# A Minibinder Against a Bacterial Superoxide Dismutase Domain

A phenylalanine, flanked by an aspartate and an alanine in a loop beside a β-strand, was the landmark of this site on a bacterial superoxide dismutase copper/zinc binding domain-containing protein. All structures and binding outcomes described here were computational predictions, not measurements.

Target sequence: MRSIACAALFLSATGMILAQNSYARAAAKPVTVDIKNAQGQSVGTATLTPATKGVTIKIDIKNLPPGEHSIHIHQVAKCEPPDFKSAGPHFSGGGHAHEGMPAGDIPDFALIVAADGTAHASTVAPNVTLGTDENSVFSNGGTAIVIHAVAGGTGSGAPPRIACGVITKPE

Starting minibinder: DDEEDENESLEEFFRRMRRRYSARPVRSRSGRPFLAFRDNGQTWYMPFSVVNDNLRRFYYDYLRRR

In silico complex, binder last:
């Protein structure tokens, strides 16, 4: 059973790493984020749990456009529709987003939304925490998860923001 | 007996995950590498970058053989 942390946790376990780490954090609760579109309709949830390094984000989506969408954690805990600019830029953390990557970025990941509008994914945001440090998603009153219209984007503009959810510390 | 599980090779790990979770490597339409697996009746996607470099290397080698 101890090898689960090394092998099984890699594949079934981006959500399961929390279960193993819970013995060290017995009182910790998963942080569930309701994600809403520009019309205020829930399009699913993101569930945040500690990872060995960073935060595991388990994403369960319905009713988004098919295709690949980038997801980032943004600086401000505000999701004002329709454009979600109130969430501000990508979460920078304590200024140690080394090598030009903000702490709220989720490298090498895009959300794959199927033809029926659903997506199920598990990934890790490696440079944020659920703690009390400067890289905590709870810093400065919280942060927001933002889903963009497309994955990637270069040149003159950020991709539009199509869904947003506020990350706040559970009681 | 639990220490033997901690020494599981990456190849043995992939075989076990394939058996238990129907895990298979896939590429998204843009070419991003993912592990697709079945859990509780749903197909889930996990990017290989959330594991370690050894698993990423094994995944790329596996795809090259297809």
């Amino acid at each position: 059973m101890r090898s689960i942390a090394c092998a099984a946790l890699f594949l079934s376990a981006t959500g399961m790493i929390l279960a193993q780490n819970s013995y060290a954090r017995a009182a910790a609760k998963p942080v569930t984020v309701d994600i809403k579109n520009a019309q205020g309709q829930s399009v699913g949830t993101a569930t945040l749990t500690p990872a060995t390094k960073g935060v595991t984000i388990k994403i369960d989506i319905k009713n988004l456009p098919p295709g690949e969408h980038s997801i980032h954690i943004h600086q401000v805990a505000k999701c004002e529709p329709p454009d979600f600019k109130s969430a501000g830029p990508h979460f920078s953390g304590g200024g140690h987003a080394h090598e030009g990557m903000p702490a709220g970025d989720i490298p090498d990941f895009a959300l794959i939304v199927a033809a029926d509008g659903t997506a199920h994914a598990s990934t890790v945001a490696p440079n944020v925490t659920l703690g009390t440090d400067e890289n905590s998603v709870f810093s400065n009153g919280g942060t927001a998860i933002v889903i963009h219209a497309v994955a990637g984007g270069t040149g003159s503009g950020a991709p539009p923001r199509i869904a947003c959810g506020v990350i706040t510390k559970p009681e | 007996d639990d220490e033997e599980d901690e020494n599981e090779s990456l190849e043995e790990f992939f075989r076990r995950m394939r058996r238990r979770y129907s895990a298979r490597p896939v590429r998204s339409r843009s070419g991003r590498p993912f592990l697709a697996f079945r859990d509780n009746g749903q197909t889930w996607y996990m990017p290989f970058s959330v594991v370690n470099d050894n698993l990423r290397r094994f995944y790329y080698d596996y795809l090259r053989r297809r």

Initially, the binder's Phe34 lay against the target's Phe109 and Ile112, while its Tyr45 paired backbone to backbone with the target's His120 and Ser122. Binder residues 28 to 30 hydrogen-bonded to the target's Glu68. Each candidate carried mutations in the binder and was compared with the incumbent, the best design so far.

## The amino-terminal region and the second strand

Changing glutamate 3 to aspartate was predicted to be neutral, and the incumbent stayed. Although the binder settled differently, neither acidic residue made lasting contact with the target.

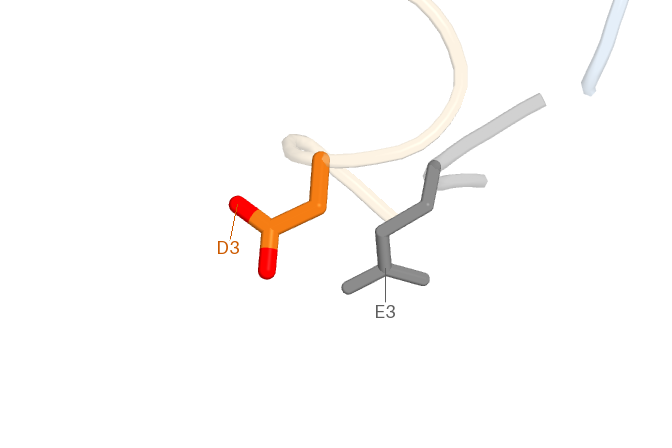
Glutamate 3 to aspartate, with no target residue near enough to draw; close-ups show old side chains in gray, new ones in orange and target residues in blue. Dashes in these pictures mark polar contacts in a single prediction; the discussion ignores those that don't recur across predictions.

The candidate combining phenylalanine 34 to tyrosine with arginine 57 to glutamate outperformed the incumbent in silico and replaced it. Tyr34 kept the packing against the target's Phe109 and Ile112 and added a hydrogen bond to the backbone of Ala110. Position 57 made no stable contact before or after. The added hydroxyl offered a plausible explanation, though neither mutation was tested alone.

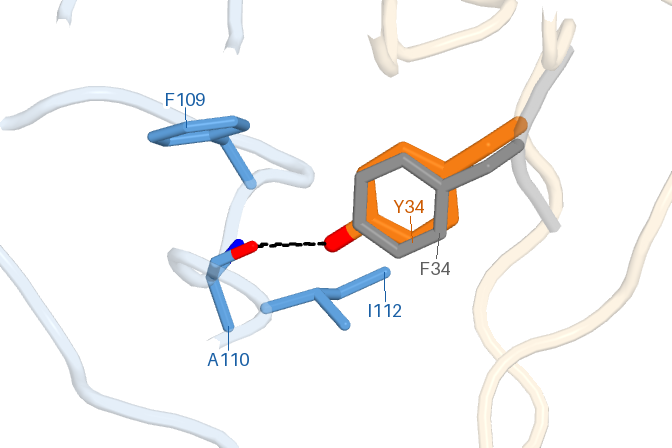
Phenylalanine 34 to tyrosine, beside the target's Phe109, Ala110 and Ile112.

Tyrosine 21 to serine, with leucine 35 to tyrosine, was predicted to be damaging. Small Ser21 gave up the ring's packing against the target's Phe10 and Thr14, and the binder's Met46 also left Phe10. Position 35 stayed off the interface, so lost nonpolar contact may have been the cost.

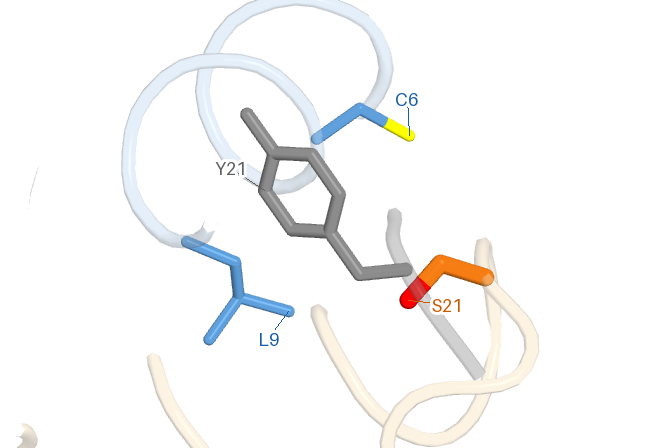
Tyrosine 21 to serine, with the target's Cys6 and Leu9.

Together, tyrosine 34 to glutamate and phenylalanine 37 to lysine underperformed severely in silico. No reliable binding arrangement emerged. Tyr34 had covered the target's Phe109 and Ile112, and Phe37 its Phe10; charged replacements probably suited these nonpolar partners poorly.

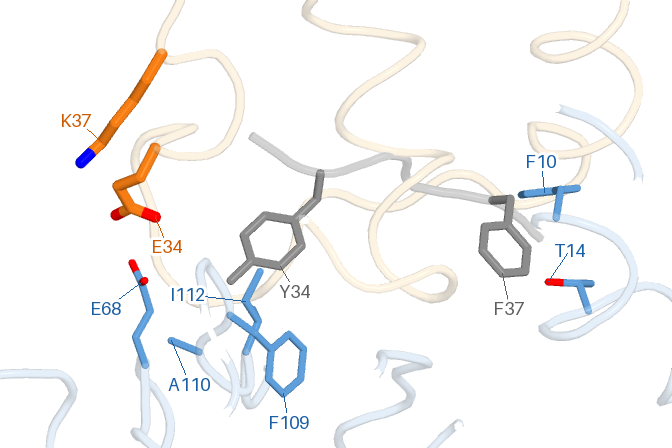
Tyrosine 34 to glutamate and phenylalanine 37 to lysine, overlaid on the earlier complex near the target's Phe10, Phe109 and Ile112.

The next candidate, glutamate 4 to leucine plus arginine 32 to tyrosine, underperformed in silico. Arg32 had rested on the target's Ala110, and Tyr32 spread onto Asp108 and Phe109 as well. Position 4 remained free, while the binder's Met46 lost the target's Phe10. Broader local packing did not ensure a better design.

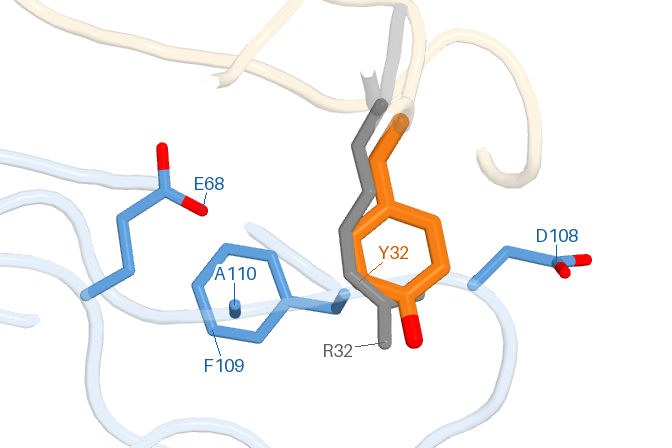
Arginine 32 to tyrosine, near the target's Glu68, Asp108, Phe109 and Ala110.

## The two helices

Asparagine 52 to aspartate, with aspartate 61 to arginine, was predicted to be strongly advantageous, and both were carried forward. Position 52 moved from the target's Cys6 to Phe10, and Arg61 reached its Thr49, where aspartate had touched nothing. As the binder shifted, its Met46 and Val50 released the target's Phe10 and Thr123, respectively, but Phe58 settled on the target's Lys58 and Ser122, and Tyr62 on that same lysine. This seating of the second helix may have explained the gain.

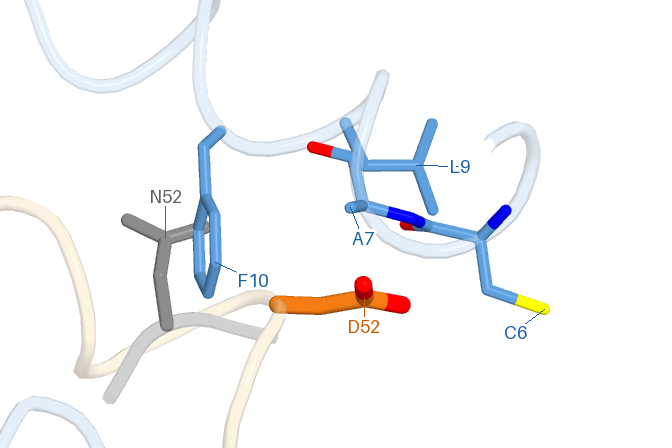
Asparagine 52 to aspartate, with the target's Cys6, Ala7, Leu9 and Phe10.

On its own, phenylalanine 14 to arginine outperformed the incumbent in silico and was kept. Phe14 had touched the target's Ala7, whereas Arg14 had no stable partner. The benefit therefore seemed indirect: in the adjusted complex, the binder's Glu57 formed a salt bridge with the target's Arg25, and its Pro47 took over from Ser49 in packing against the target's Asp108.

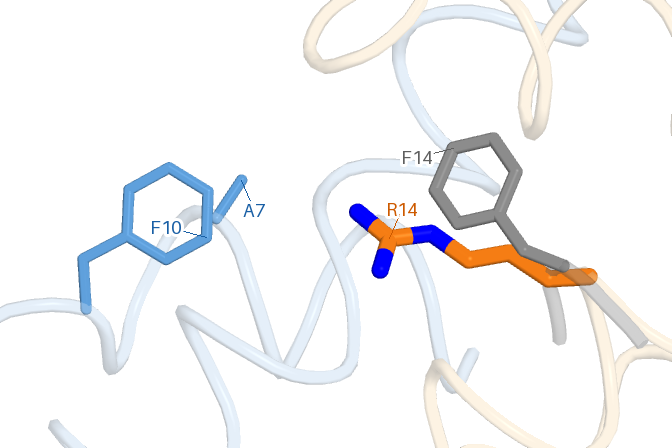
Phenylalanine 14 to arginine, with the target's Ala7 and Phe10.

Mutating tyrosine 62 to glutamate was predicted to be highly damaging. The ring's contact with the target's Lys58 vanished, and glutamate formed no salt bridge in its place. The binder's Gln42 also lost its hydrogen bond to the target's His120. Lysine has a long hydrocarbon stem, and covering it apparently mattered more than offering an opposite charge.

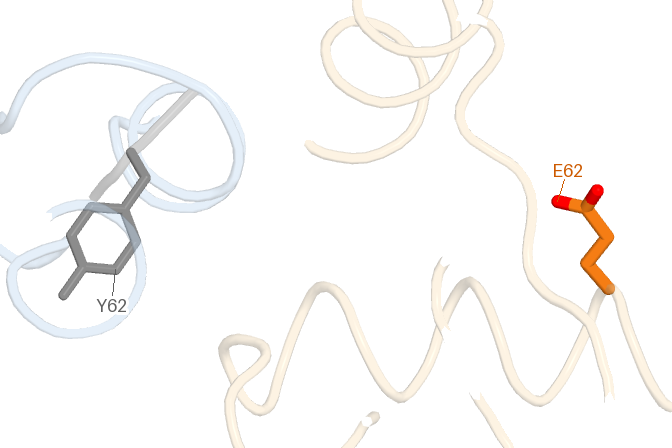
Tyrosine 62 to glutamate, with no target residue near enough to draw.

Glutamate 6 to serine and phenylalanine 58 to tryptophan were predicted to be tolerated together, leaving the incumbent in place. Position 6 stayed clear of the target. Trp58 retained the target's Lys58 and Ser122 and extended to Thr56, suggesting room for a larger ring but little reward.

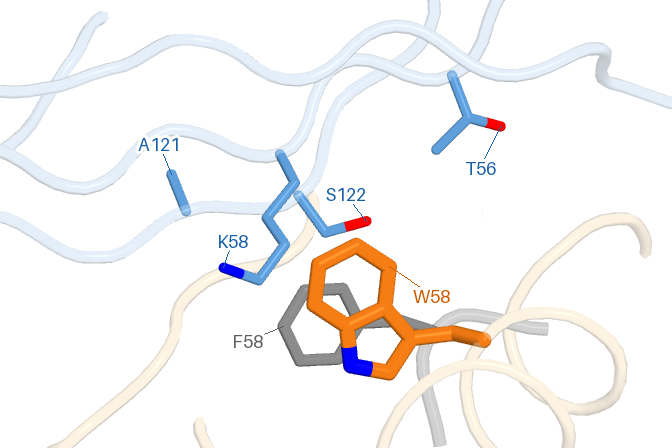
Phenylalanine 58 to tryptophan, with the target's Thr56, Lys58, Ala121 and Ser122.

## The third strand and the helix beyond it

A candidate with glutamine 42 to lysine and tyrosine 45 to arginine underperformed badly in silico. The complex could no longer be modelled with confidence. Gln42 had hydrogen-bonded to the target's His120, while Tyr45 had covered Ile112 and paired with the target's strand. Arginine can make the same backbone bonds, so the trouble probably lay in lost side-chain contacts or added positive charge.

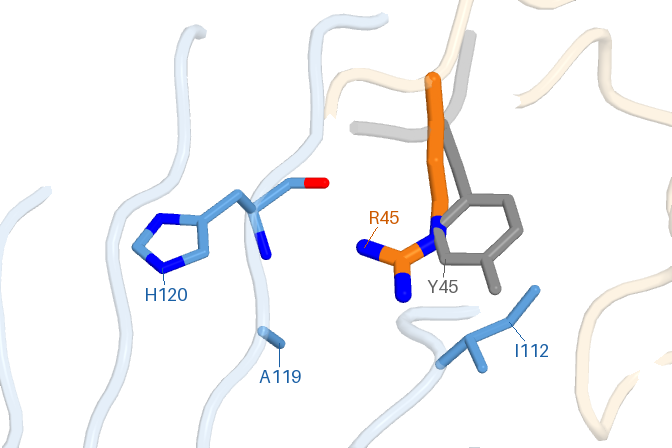
Tyrosine 45 to arginine, overlaid on the earlier complex near the target's Ile112, Ala119 and His120.

Tyrosine 60 to valine with tyrosine 62 to isoleucine made little difference in silico, and neither was adopted. Position 60 had no lasting partner in either form. Ile62 still lay against the target's Lys58, indicating that this contact did not require an aromatic ring.

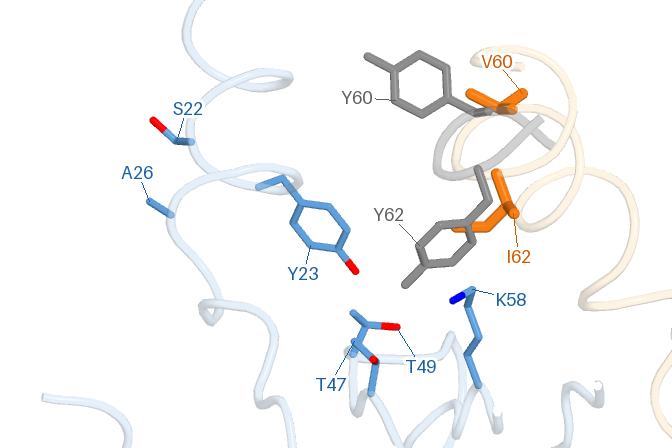
Tyrosine 60 to valine and tyrosine 62 to isoleucine, with target residues including Tyr23, Thr47, Thr49 and Lys58.

Pairing valine 50 to serine with tyrosine 62 to leucine was predicted to be very damaging. Ser50 kept valine's contact with the target's Val124 and added hydrogen bonds to Thr123 and the Val124 backbone. However, Leu62 missed the target's Lys58, and the binder's Pro47 and Ser49 lost contacts with the target's Asp108. Either mutation could have been responsible, so hydrophobicity at position 62 was no guarantee.

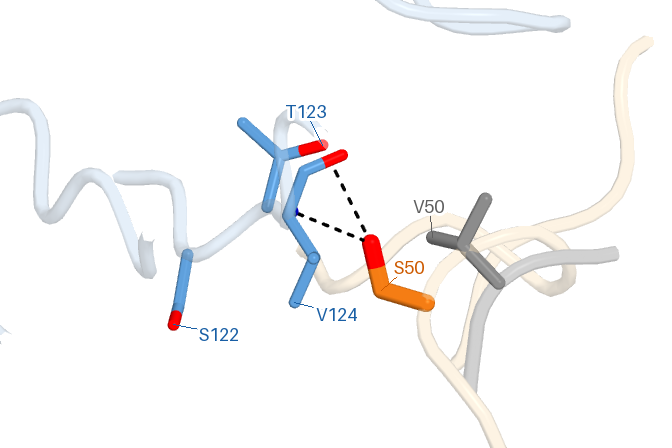
Valine 50 to serine, beside the target's Ser122, Thr123 and Val124.

Arginine 32 to leucine, alongside proline 47 to threonine, underperformed by a wide margin in silico. Leu32 added the target's Asp108 to its existing neighbours, Phe109 and Ala110. Thr47 left Asp108 but hydrogen-bonded to the target's Thr123 and, through its backbone, Ser122. Meanwhile, the binder's Ser49 lost its hydrogen bond to Asp108, and Glu57 its salt bridge to the target's Arg25. The new bonds seemingly came at the expense of the wider fit.

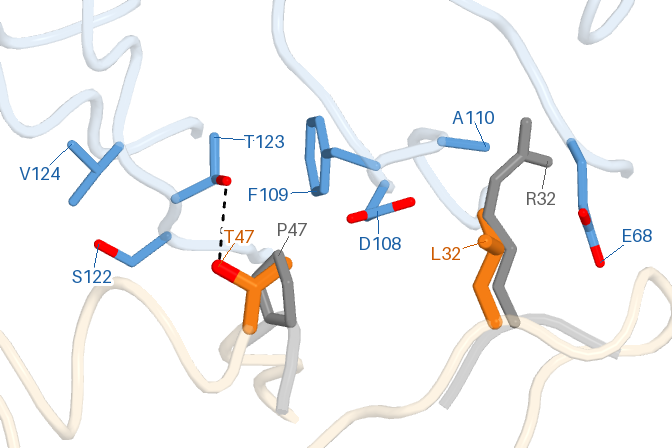
Arginine 32 to leucine and proline 47 to threonine, with target residues including Asp108, Phe109, Ser122 and Thr123.

The combination of glutamate 6 to valine and serine 49 to leucine was predicted to be tolerated but did not displace the incumbent. Position 6 again made no contact. Leu49 packed against the target's Asp108 where serine had hydrogen-bonded, suggesting that this bond was dispensable.

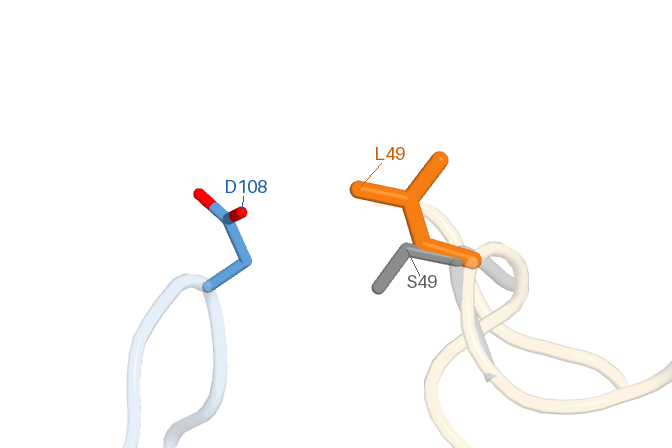
Serine 49 to leucine, beside the target's Asp108.

The single mutation asparagine 54 to tyrosine underperformed sharply in silico. Asn54 had only grazed the target's Ala51, Thr56 and Val124, and Tyr54 found no stable contact. The binder's Glu57 swapped the target's Arg25 for Thr52, and Phe58 lifted off the target's Lys58 and Ser122. The ring was perhaps too bulky to let the helix lie close.

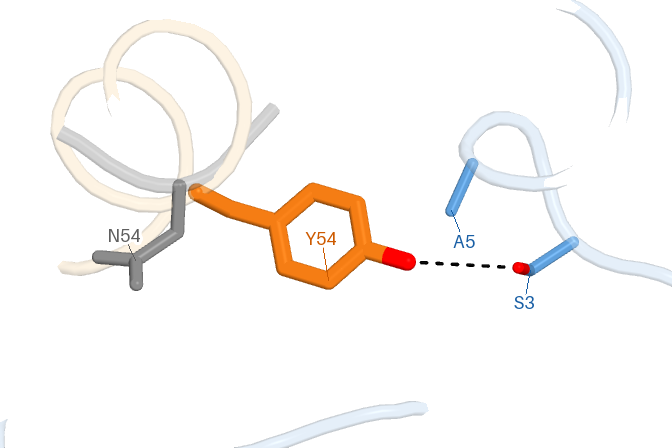
Asparagine 54 to tyrosine, with the target's Ser3 and Ala5.

Glutamate 57 to proline, with phenylalanine 58 to leucine, was predicted to be severely damaging. The salt bridge to the target's Arg25 and the packing on its Lys58 and Ser122 disappeared, and the binder's Tyr62 lost contact too. Proline may have distorted the helix, though leucine's shorter reach could also have contributed.

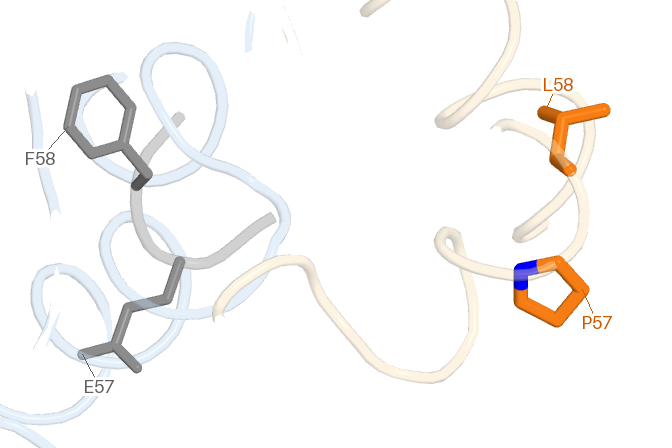
Glutamate 57 to proline and phenylalanine 58 to leucine, with no target residue near enough to draw.

## The interface as a whole

The best design carried Arg14, Tyr34, Asp52, Glu57 and Arg61. It far outperformed the starting binder in silico, with a confidently modelled interface.

Final sequence: DDEEDENESLEEFRRRMRRRYSARPVRSRSGRPYLAFRDNGQTWYMPFSVVDDNLREFYYRYLRRR

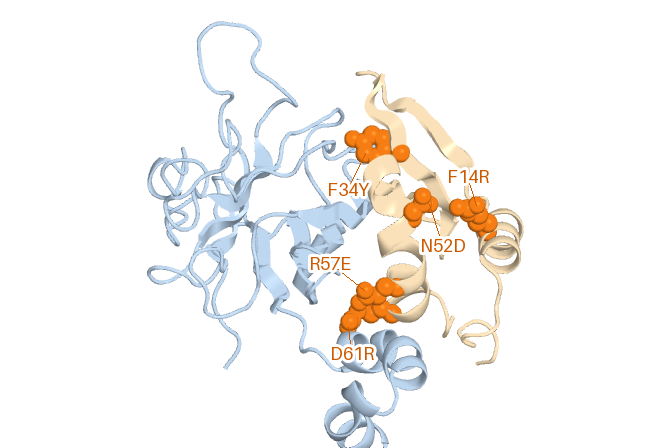
The final complex, with the target pale blue, the binder pale orange and the mutated side chains as orange spheres.

The predictions favored aromatic residues at binder positions 34 and 45, over the target's Phe109 and Ile112, with Tyr34 also bonding to the Ala110 backbone. They favored retaining Arg32, Gln42, Pro47 and Val50, although these were changed only in pairs. The strand pairing, Trp44 and the bonds from residues 28 to 30 to the target's Glu68 were also part of the final interface, though those four residues went untested.

Along the binder's second helix, the preferred pattern was a compact residue at 54, glutamate at 57 facing the target's Arg25, an aromatic ring at 58, arginine at 61 against the target's Thr49, and tyrosine or isoleucine at 62 covering the target's Lys58. The predictions disfavored charges in place of interface rings, bulk at 54, probably proline within this helix, and extra local contacts gained at the cost of the overall fit.